# Editing a minibinder against a mussel B box protein

The target is a B box-type domain-containing protein from the mussel Mytilus, and the sequence used here may represent just one domain of it. The site combines helical surfaces with neighbouring strands and loops. The binder is a helical miniprotein of 87 residues.

Target sequence: MTSSVKHFCTICHDDGIFNRAVTWCTECEVLFCGNCEKSHCKSRLSKNHTIMSAEDYHKLPTFMQKISCQCRDHKKKFELYCSFHACPCCIQCIADDHQKCHDLKPLSDIIKQVKSSASVHLFEKDLKDVKVNLDTARTYLTSRITTNNTQKNKAIEKIRYM

Starting binder: SREEIRRQFRVVIDPGSSDEDAIIAALRLFMVLMRQPFLLYDVYQSLSPEERRRVRARARRVIERTSNPIAKNLTAMLLQFFEEIEQ

A model of the two together, with the target as the first chain:
């Protein structure tokens, strides 16, 4: 039963009508027959959705057929990230599943946060590199001073035994 | 768009890009995964096998090097997606 549903228009199947699917809408995650596809394409909300043939959809690897860009529980697109659960979530998840989650961030803001953090880390790395270069130079100069003092003391000692 | 996705893949692959630039590109690709996974699949499959290998290798390196736990986790989820495609 469940696997055979993949071949029928979802809209018609919900009404108990078994029309063969001809297209898949990637945004709605729904299979359409020809008539339902026409209605879907005319809607202002869905006219720009990406459509592929049902044949092409069924040729995809199984994991691609299972993939979803919508929250499983609410059928809404993912817009947030919860650090506590380490997962993307939708707006409705706040009310239902994440009442006690205090570290929710918009997905759109994560790139900004990463850019800010990366700039600080690059600056810290630059400071560490400068410190290493200065320490290396100091070690070299100290070694040169020690060598010069040894050579000086050897020359003085030769003069004294003469 | 496809061209935008290709641009992000080029940043990830380019050995001249910094790790900062590569992780930003990877996060942009993750946002595509969340909105348009079939388009991301299609563009990734259009890359040569060597390019796909470089994408995965760069993602692994970036995951190891970033200190941002969210960026690390999201890039790991993106890498998992590409690895599933390769199987």
């Amino acid at each position: 039963m469940t696997s055979s549903v993949k071949h029928f228009c979802t809209i018609c199947h919900d009404d108990g009508i078994f029309n063969r699917a001809v297209t898949w809408c990637t945004e709605c995650e729904v299979l359409f027959c020809g008539n339902c596809e026409k209605s879907h394409c005319k809607s202002r909300l869905s006219k720009n959705h990406t459509i592929m043939s049902a044949e092409d959809y069924h040729k995809l690897p199984t994991f691609m057929q299972k993939i979803s860009c919508q929250c499983r529980d609410h059928k809404k697109k993912f817009e947030l990230y919860c650090s506590f659960h380490a997962c993307p979530c939708c707006i409705q998840c706040i009310a239902d599943d994440h009442q006690k989650c205090h570290d929710l961030k918009p997905l759109s803001d994560i790139i900004k946060q990463v850019k800010s953090s990366a700039s600080v880390h690059l600056f810290e790395k630059d400071l560490k590199d400068v410190k290493v270069n200065l320490d290396t130079a100091r070690t070299y100069l100290t070694s040169r001073i020690t060598t010069n003092n040894t050579q000086k003391n050897k020359a003085i000692e030769k003069i004294r035994y003469m | 768009s496809r061209e935008e996705i290709r641009r992000q893949f080029r940043v990830v692959i380019d050995p001249g890009s910094s790790d900062e630039d590569a992780i930003i590109a990877a996060l942009r690709l993750f946002m595509v995964l969340m909105r348009q996974p079939f388009l991301l699949y299609d563009v990734y499959q259009s890359l040569s096998p060597e390019e796909r290998r470089r994408v995965r290798a760069r993602a692994r390196r970036v995951i190891e090097r970033t200190s941002n736990p969210i960026a690390k986790n999201l890039t790991a989820m993106l890498l998992q997606f590409f690895e599933e495609i390769e199987q």

Every structure and outcome here is a computational prediction, with no assay behind it. Each step edits the best design so far and is compared with it.

## Step 1: R28Y+F30M+R35S+L74Q

If R28Y+F30M+R35S+L74Q is introduced, binding is predicted to weaken sharply. The variant cannot be placed reliably on the target. Originally, binder R28 sits near the like charge of target K115, F30 and R35 graze target P88 and C69, and L74 rests against target Y81 and I110. A polar glutamine in that hydrophobic patch is a plausible culprit, though nothing isolates it.

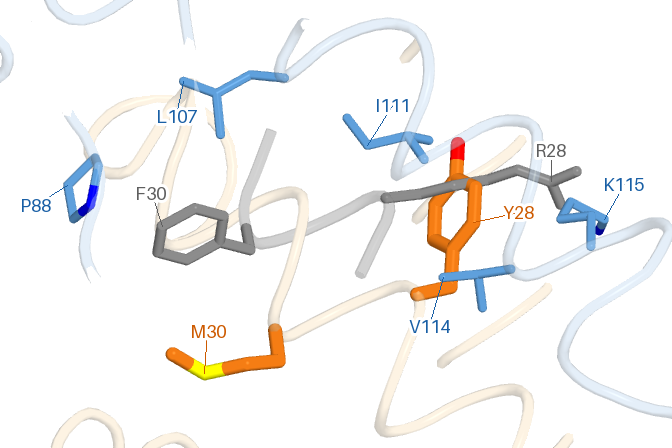
R28Y and F30M near target P88, I111 and K115, with old side chains gray, new ones orange and target residues blue. Throughout, dashed lines are the polar contacts of just the one model drawn; the text follows the consensus of the predictions, so the two can differ.

## Step 2: F30L+R35V

Should F30L+R35V be adopted, the target is expected to be held more weakly. In the binder's second helix, L30 gives up the light touch on target P88, while V35 still brushes target C69. Binder N73 also loses its hydrogen bond to the backbone of target A86. These small losses may add up, and the starting design stays.

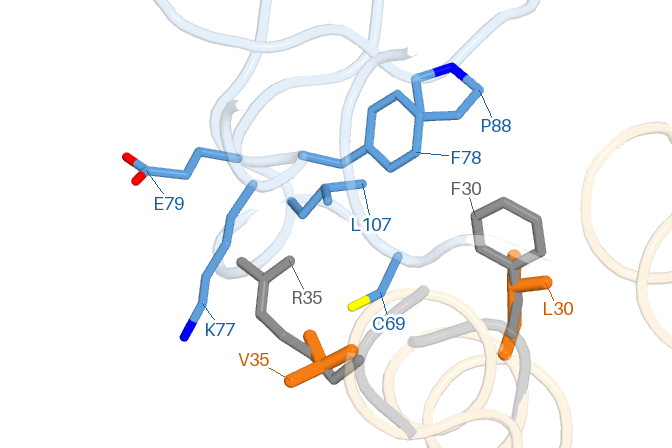
R35V and F30L near target C69, F78 and P88.

## Step 3: I70G+L74F

I70G+L74F on the target: a large predicted impairment. No dependable complex emerges. Both residues belong to the binder's fifth helix and cover target Y81 and I110, with I70 also reaching target K105. Glycine removes a side chain and tends to loosen helices, so phenylalanine need not be at fault.

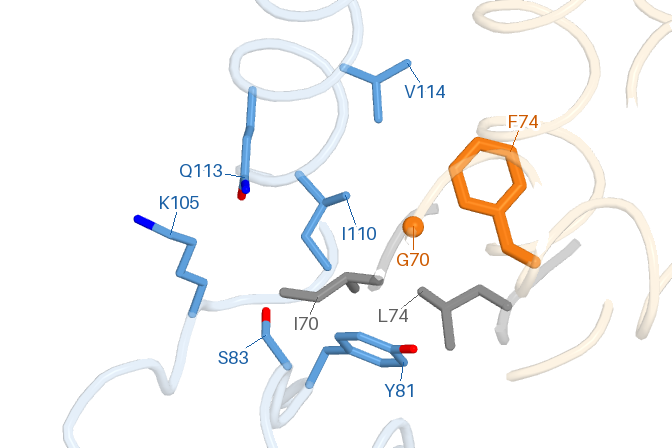
I70G and L74F beside target Y81, K105 and I110.

## Step 4: L74W+M77N

If L74W+M77N is introduced, modelled binding improves. Binder W74 keeps the leucine's contacts with target Y81 and I110 and extends to L107, while N77 lets go of target P88. Elsewhere, binder M31 gains target S108 and I111, and binder N68 gains target V114. Binder I70 loses target K105, and N73 loses its hydrogen bonds to target Y81 and A86.

The broad indole probably fills this hydrophobic patch better, although the edits are not tested separately. Both are carried forward.

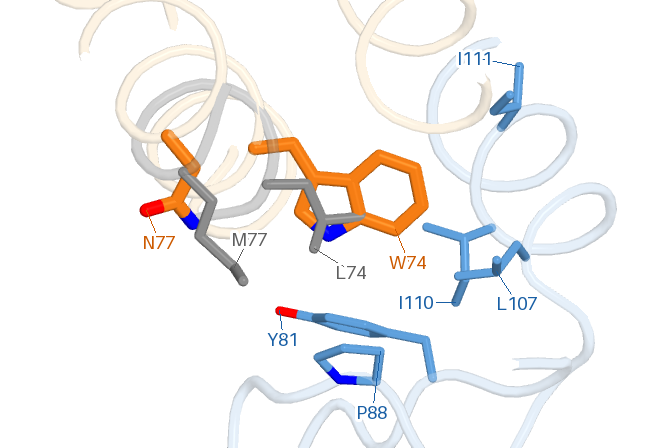
L74W and M77N with target Y81, P88, L107 and I110.

## Step 5: L27F

Should L27F be adopted, the predicted hold becomes far weaker. Binder L27, in the second helix, nestles against target I111 and V114, and with phenylalanine there the binder finds no reliable placement. This single edit suggests a snug space that suits leucine but cannot take a rigid ring.

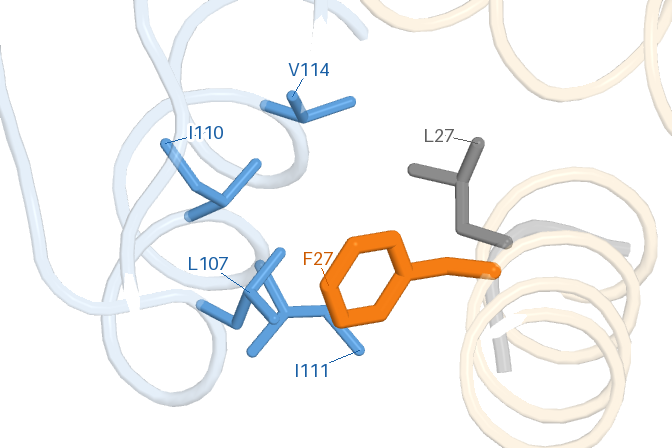
L27F beside target I111 and V114.

## Step 6: P37V+T66Q

P37V+T66Q on the target: a probable wash in the prediction. Valine in the binder's third helix meets target I67 and C69 just as proline does, though binder F38 loses target I67. Loop position 66 makes no lasting contact either way. One small nonpolar residue seems to substitute for another, and neither edit is kept.

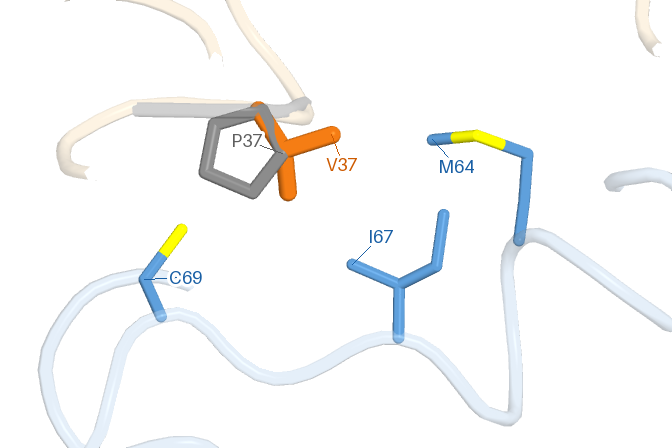
P37V near target M64, I67 and C69, with the old binder laid onto the new pose.

## Step 7: T66S

If T66S is introduced, binding is predicted to weaken. Neither threonine nor serine in this binder loop engages the target steadily, so the contacts do not explain the result. Threonine stays.

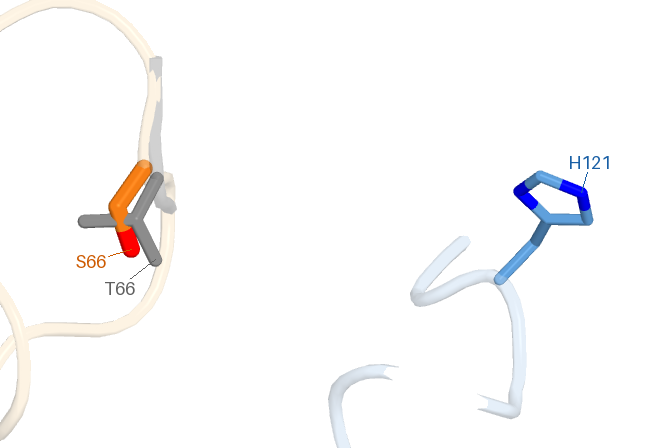
T66S with target H121.

## Step 8: R65K

Should R65K be adopted, the target is expected to be held about equally tightly. This residue in the binder's fourth helix keeps its positive charge and has no steady partner on the target in either model. Binder N68 slips off target V114 at no evident cost. The edit is not kept.

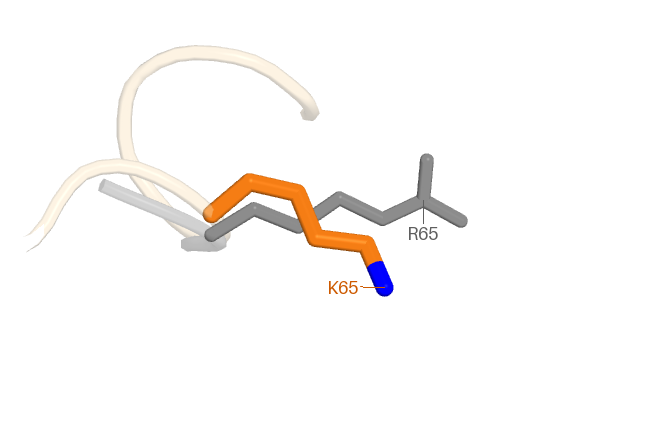
R65K, with no target residue close enough to be drawn.

## Step 9: E20D+I24M+Y41D+E84H

E20D+I24M+Y41D+E84H on the target: a severe computed impairment. The modelling settles on no trustworthy arrangement. Beforehand, binder E20 skims target A118 and L122, I24 meets target V114 and K115, and E84 touches target F63. Binder Y41 lies across target L60, P61 and M64. Replacing that ring with a short, charged aspartate looks the most damaging change, but the others could contribute.

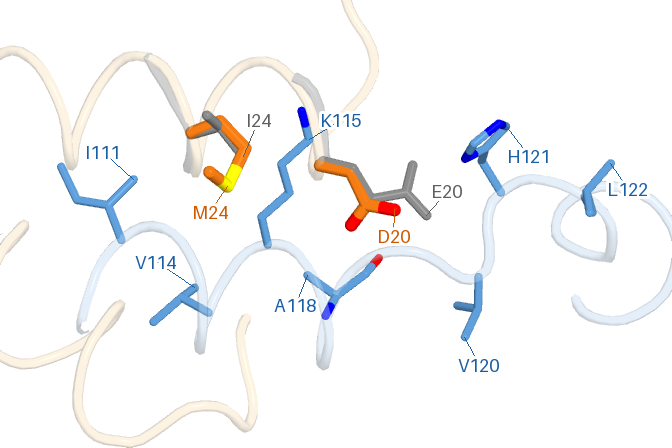
E20D and I24M near target V114, K115, A118 and L122.

## Step 10: L27F+E84Q

If L27F+E84Q is introduced, predicted binding weakens greatly. Again there is no credible docking. L27F, facing target I111 and V114, does this on its own, so we learn only that glutamine at binder position 84, beside target F63, fails to rescue it.

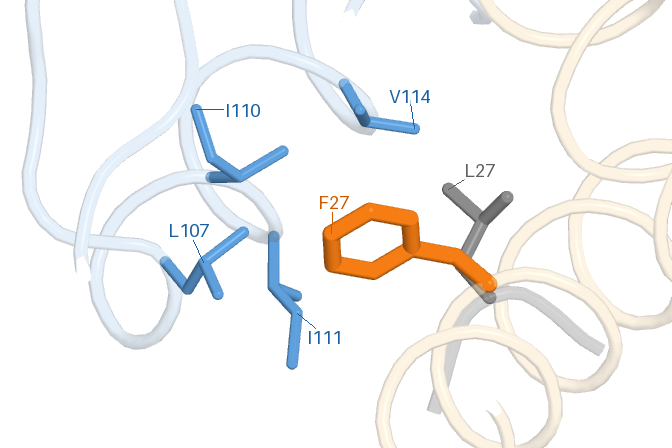
L27F among target L107, I110, I111 and V114.

## Step 11: I24F+Q36L+R65M+F81Y

Should I24F+Q36L+R65M+F81Y be adopted, the modelled hold becomes weaker. Binder F24 retains target V114 and K115, and binder Y81 retains target F63, M64 and I67. Binder L36 adds a loop contact with target E27, while M65 stays disengaged. The contacts offer no clear cause, though a new hydroxyl against a nonpolar surface, or leucine beside a carboxylate, could be unfavorable.

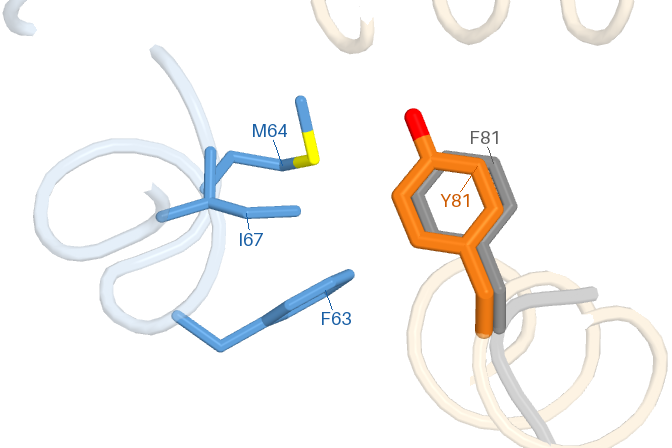
F81Y against target F63, M64 and I67.

## Step 12: T66I

T66I on the target: a predicted impairment. Isoleucine, like threonine, has no steady target contact. Binder N68 loses target V114, but that also happens harmlessly with R65K, so it is a poor explanation. The shape of the binder's loop may matter here, and threonine stays.

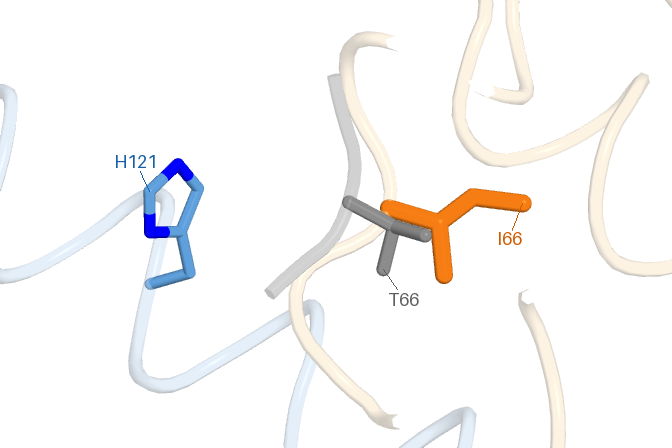
T66I with target H121.

## Step 13: P37K

If P37K is introduced, binding is predicted to improve. Binder K37 keeps the proline's contacts with target I67 and C69, adds M64, and hydrogen-bonds to the backbone of target M64 and I67. Binder R35 now bonds to the backbone of target F78 and leans on target L107. Some packing goes: binder M31 leaves target S108, F38 leaves target I67, and Y41 leaves target L60.

Lysine offers a nonpolar stem tipped with a hydrogen-bond donor, which probably suits these exposed backbone carbonyls. Neither proline nor valine has such a side chain. P37K joins the best design so far.

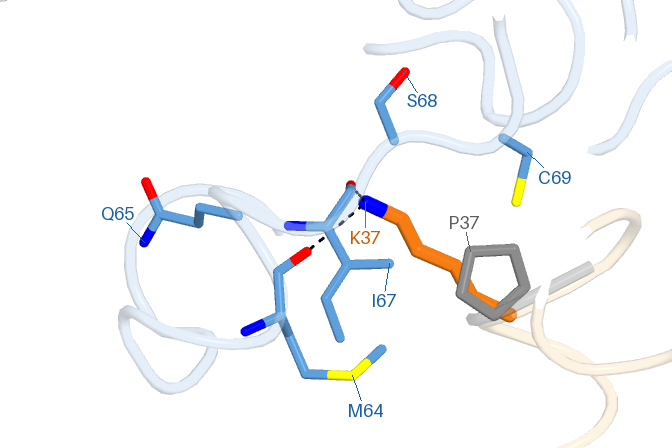
P37K beside target M64, I67 and C69.

## Step 14: R28K+F38E+N68H+E84D

Should R28K+F38E+N68H+E84D be adopted, the target is expected to be held more tightly. Binder K28 lies against target I111, without the arginine's close approach to target K115. Binder E38 keeps target T26 and M52 and trades the phenylalanine's contacts with target Y57, L60 and M64 for a hydrogen bond to target W24. Binder H68 adds target H121 to V114, and D84 stays on target F63.

Elsewhere, binder D19 and I23 gain target L122 and Y41 regains target L60, while binder E20 loses target S119 and I24 loses target I111. Reduced repulsion, the new bond and wider coverage could each help. All four edits go forward, with none individually credited.

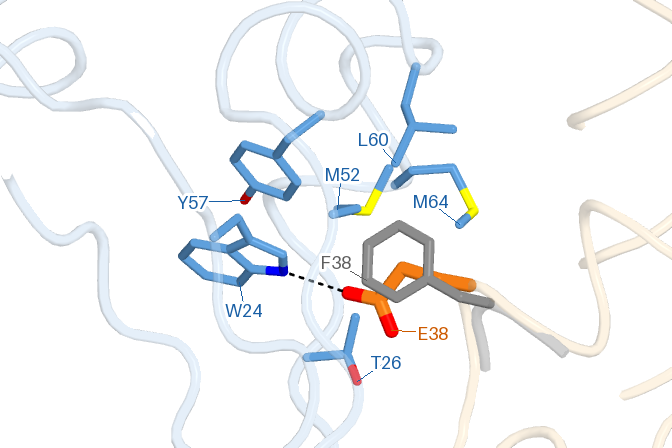
F38E with target W24, T26, M52, Y57, L60 and M64.

## Step 15: I24K+R35S+E38L+W74L

I24K+R35S+E38L+W74L on the target: a large predicted impairment. The binder no longer docks convincingly. Binder K24 would put a positive charge by target K115, and S35 is probably too short to reach the backbone of target F78. Binder L38 cannot hydrogen-bond to target W24, and L74 offers less surface to target Y81, L107, I110 and I111. Leucine at 74 docks in the starting design, so that reversal is unlikely to be the whole explanation.

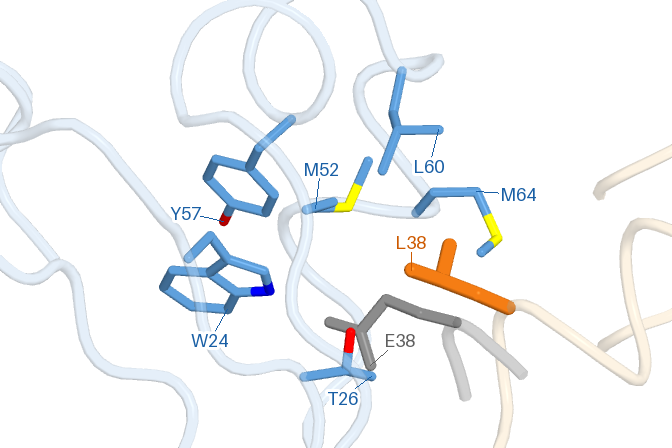
E38L near target W24, T26 and M52.

## Step 16: M34V

If M34V is introduced, computed binding stays about the same. In the binder's second helix, valine keeps target P88 and exchanges target L107 for F78, while binder M31 regains target S108. One hydrophobic contact apparently compensates for another. Methionine is retained.

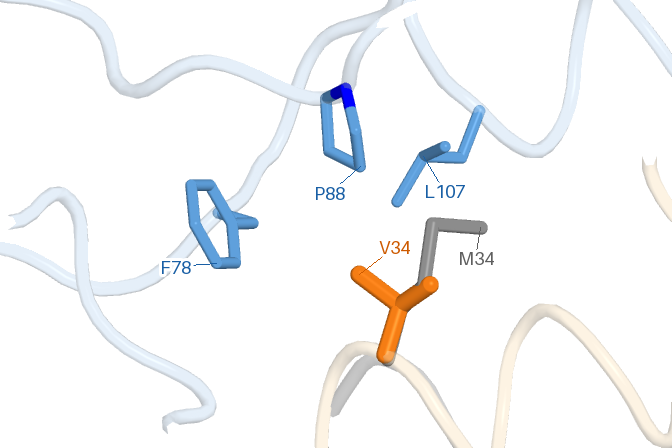
M34V beside target F78, P88 and L107.

## Step 17: L33I+H68N+W74R+F81L

Should L33I+H68N+W74R+F81L be adopted, the predicted hold becomes far weaker. The complex cannot be modelled with confidence. Beforehand, binder L33 only grazes target C69, H68 meets target V114 and H121, and F81 covers target F63, M64 and I67. Arginine at binder position 74 would push a charge among target Y81, L107, I110 and I111. That is the likeliest problem, though losing the ring at binder position 81 may compound it.

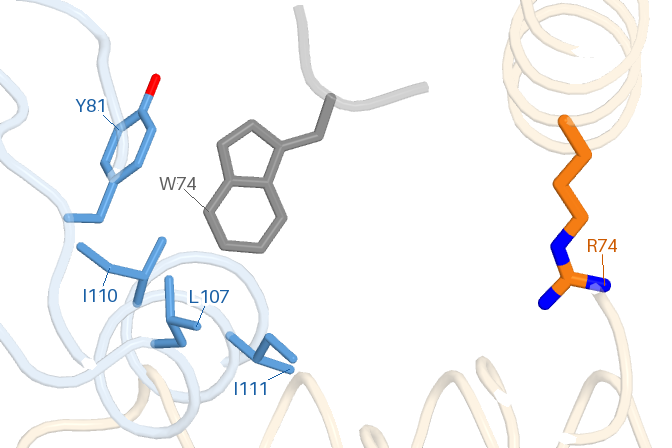
W74R near target Y81, L107, I110 and I111, with the variant laid onto the earlier design's pose.

## The resulting design

The best design overall comes from step 14 and carries R28K+P37K+F38E+N68H+L74W+M77N+E84D. It is predicted to bind far better than the start, with a confidently modelled interface.

Final binder: SREEIRRQFRVVIDPGSSDEDAIIAALKLFMVLMRQKELLYDVYQSLSPEERRRVRARARRVIERTSHPIAKNWTANLLQFFEDIEQ

In this model, binder R65 also forms a salt bridge with target D126, and binder S67 hydrogen-bonds to target E124 and the backbone of target H121. No step establishes what these contacts contribute.

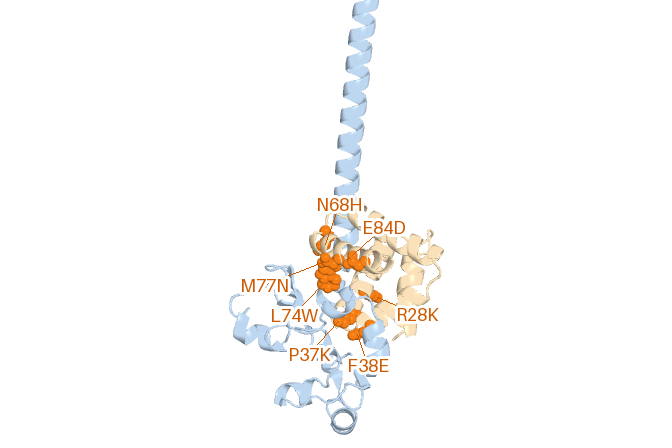
The whole final complex, with the target pale blue, the binder pale orange and side chains that differ from the start as orange spheres.

## What this target wants from a binder

The predictions favor close hydrophobic coverage of target Y81, L107, I110, I111 and V114, supplied by binder I24, L27, M31, I70 and W74. Position 27 appears to need leucine's fit, while 74 accommodates a broad tryptophan. A second patch, around target L60, P61, F63, M64 and I67, is covered by binder Y41, F81 and I85. Binder position 34, against target P88, takes methionine or valine.

Alongside these patches, the predictions favor polar side chains with definite partners. The clearest case is binder K37 reaching the backbone of target M64 and I67. Binder R35 to the backbone of target F78, E38 to target W24, and H68 against target H121 also feature, although their separate value is untested.

Single edits argue against phenylalanine at binder position 27 and against serine or isoleucine at 66. More tentatively, since the evidence comes from combined edits, the predictions favor avoiding glycine at 70, glutamine or arginine at 74, aspartate at 41, and added positive charge beside target K115.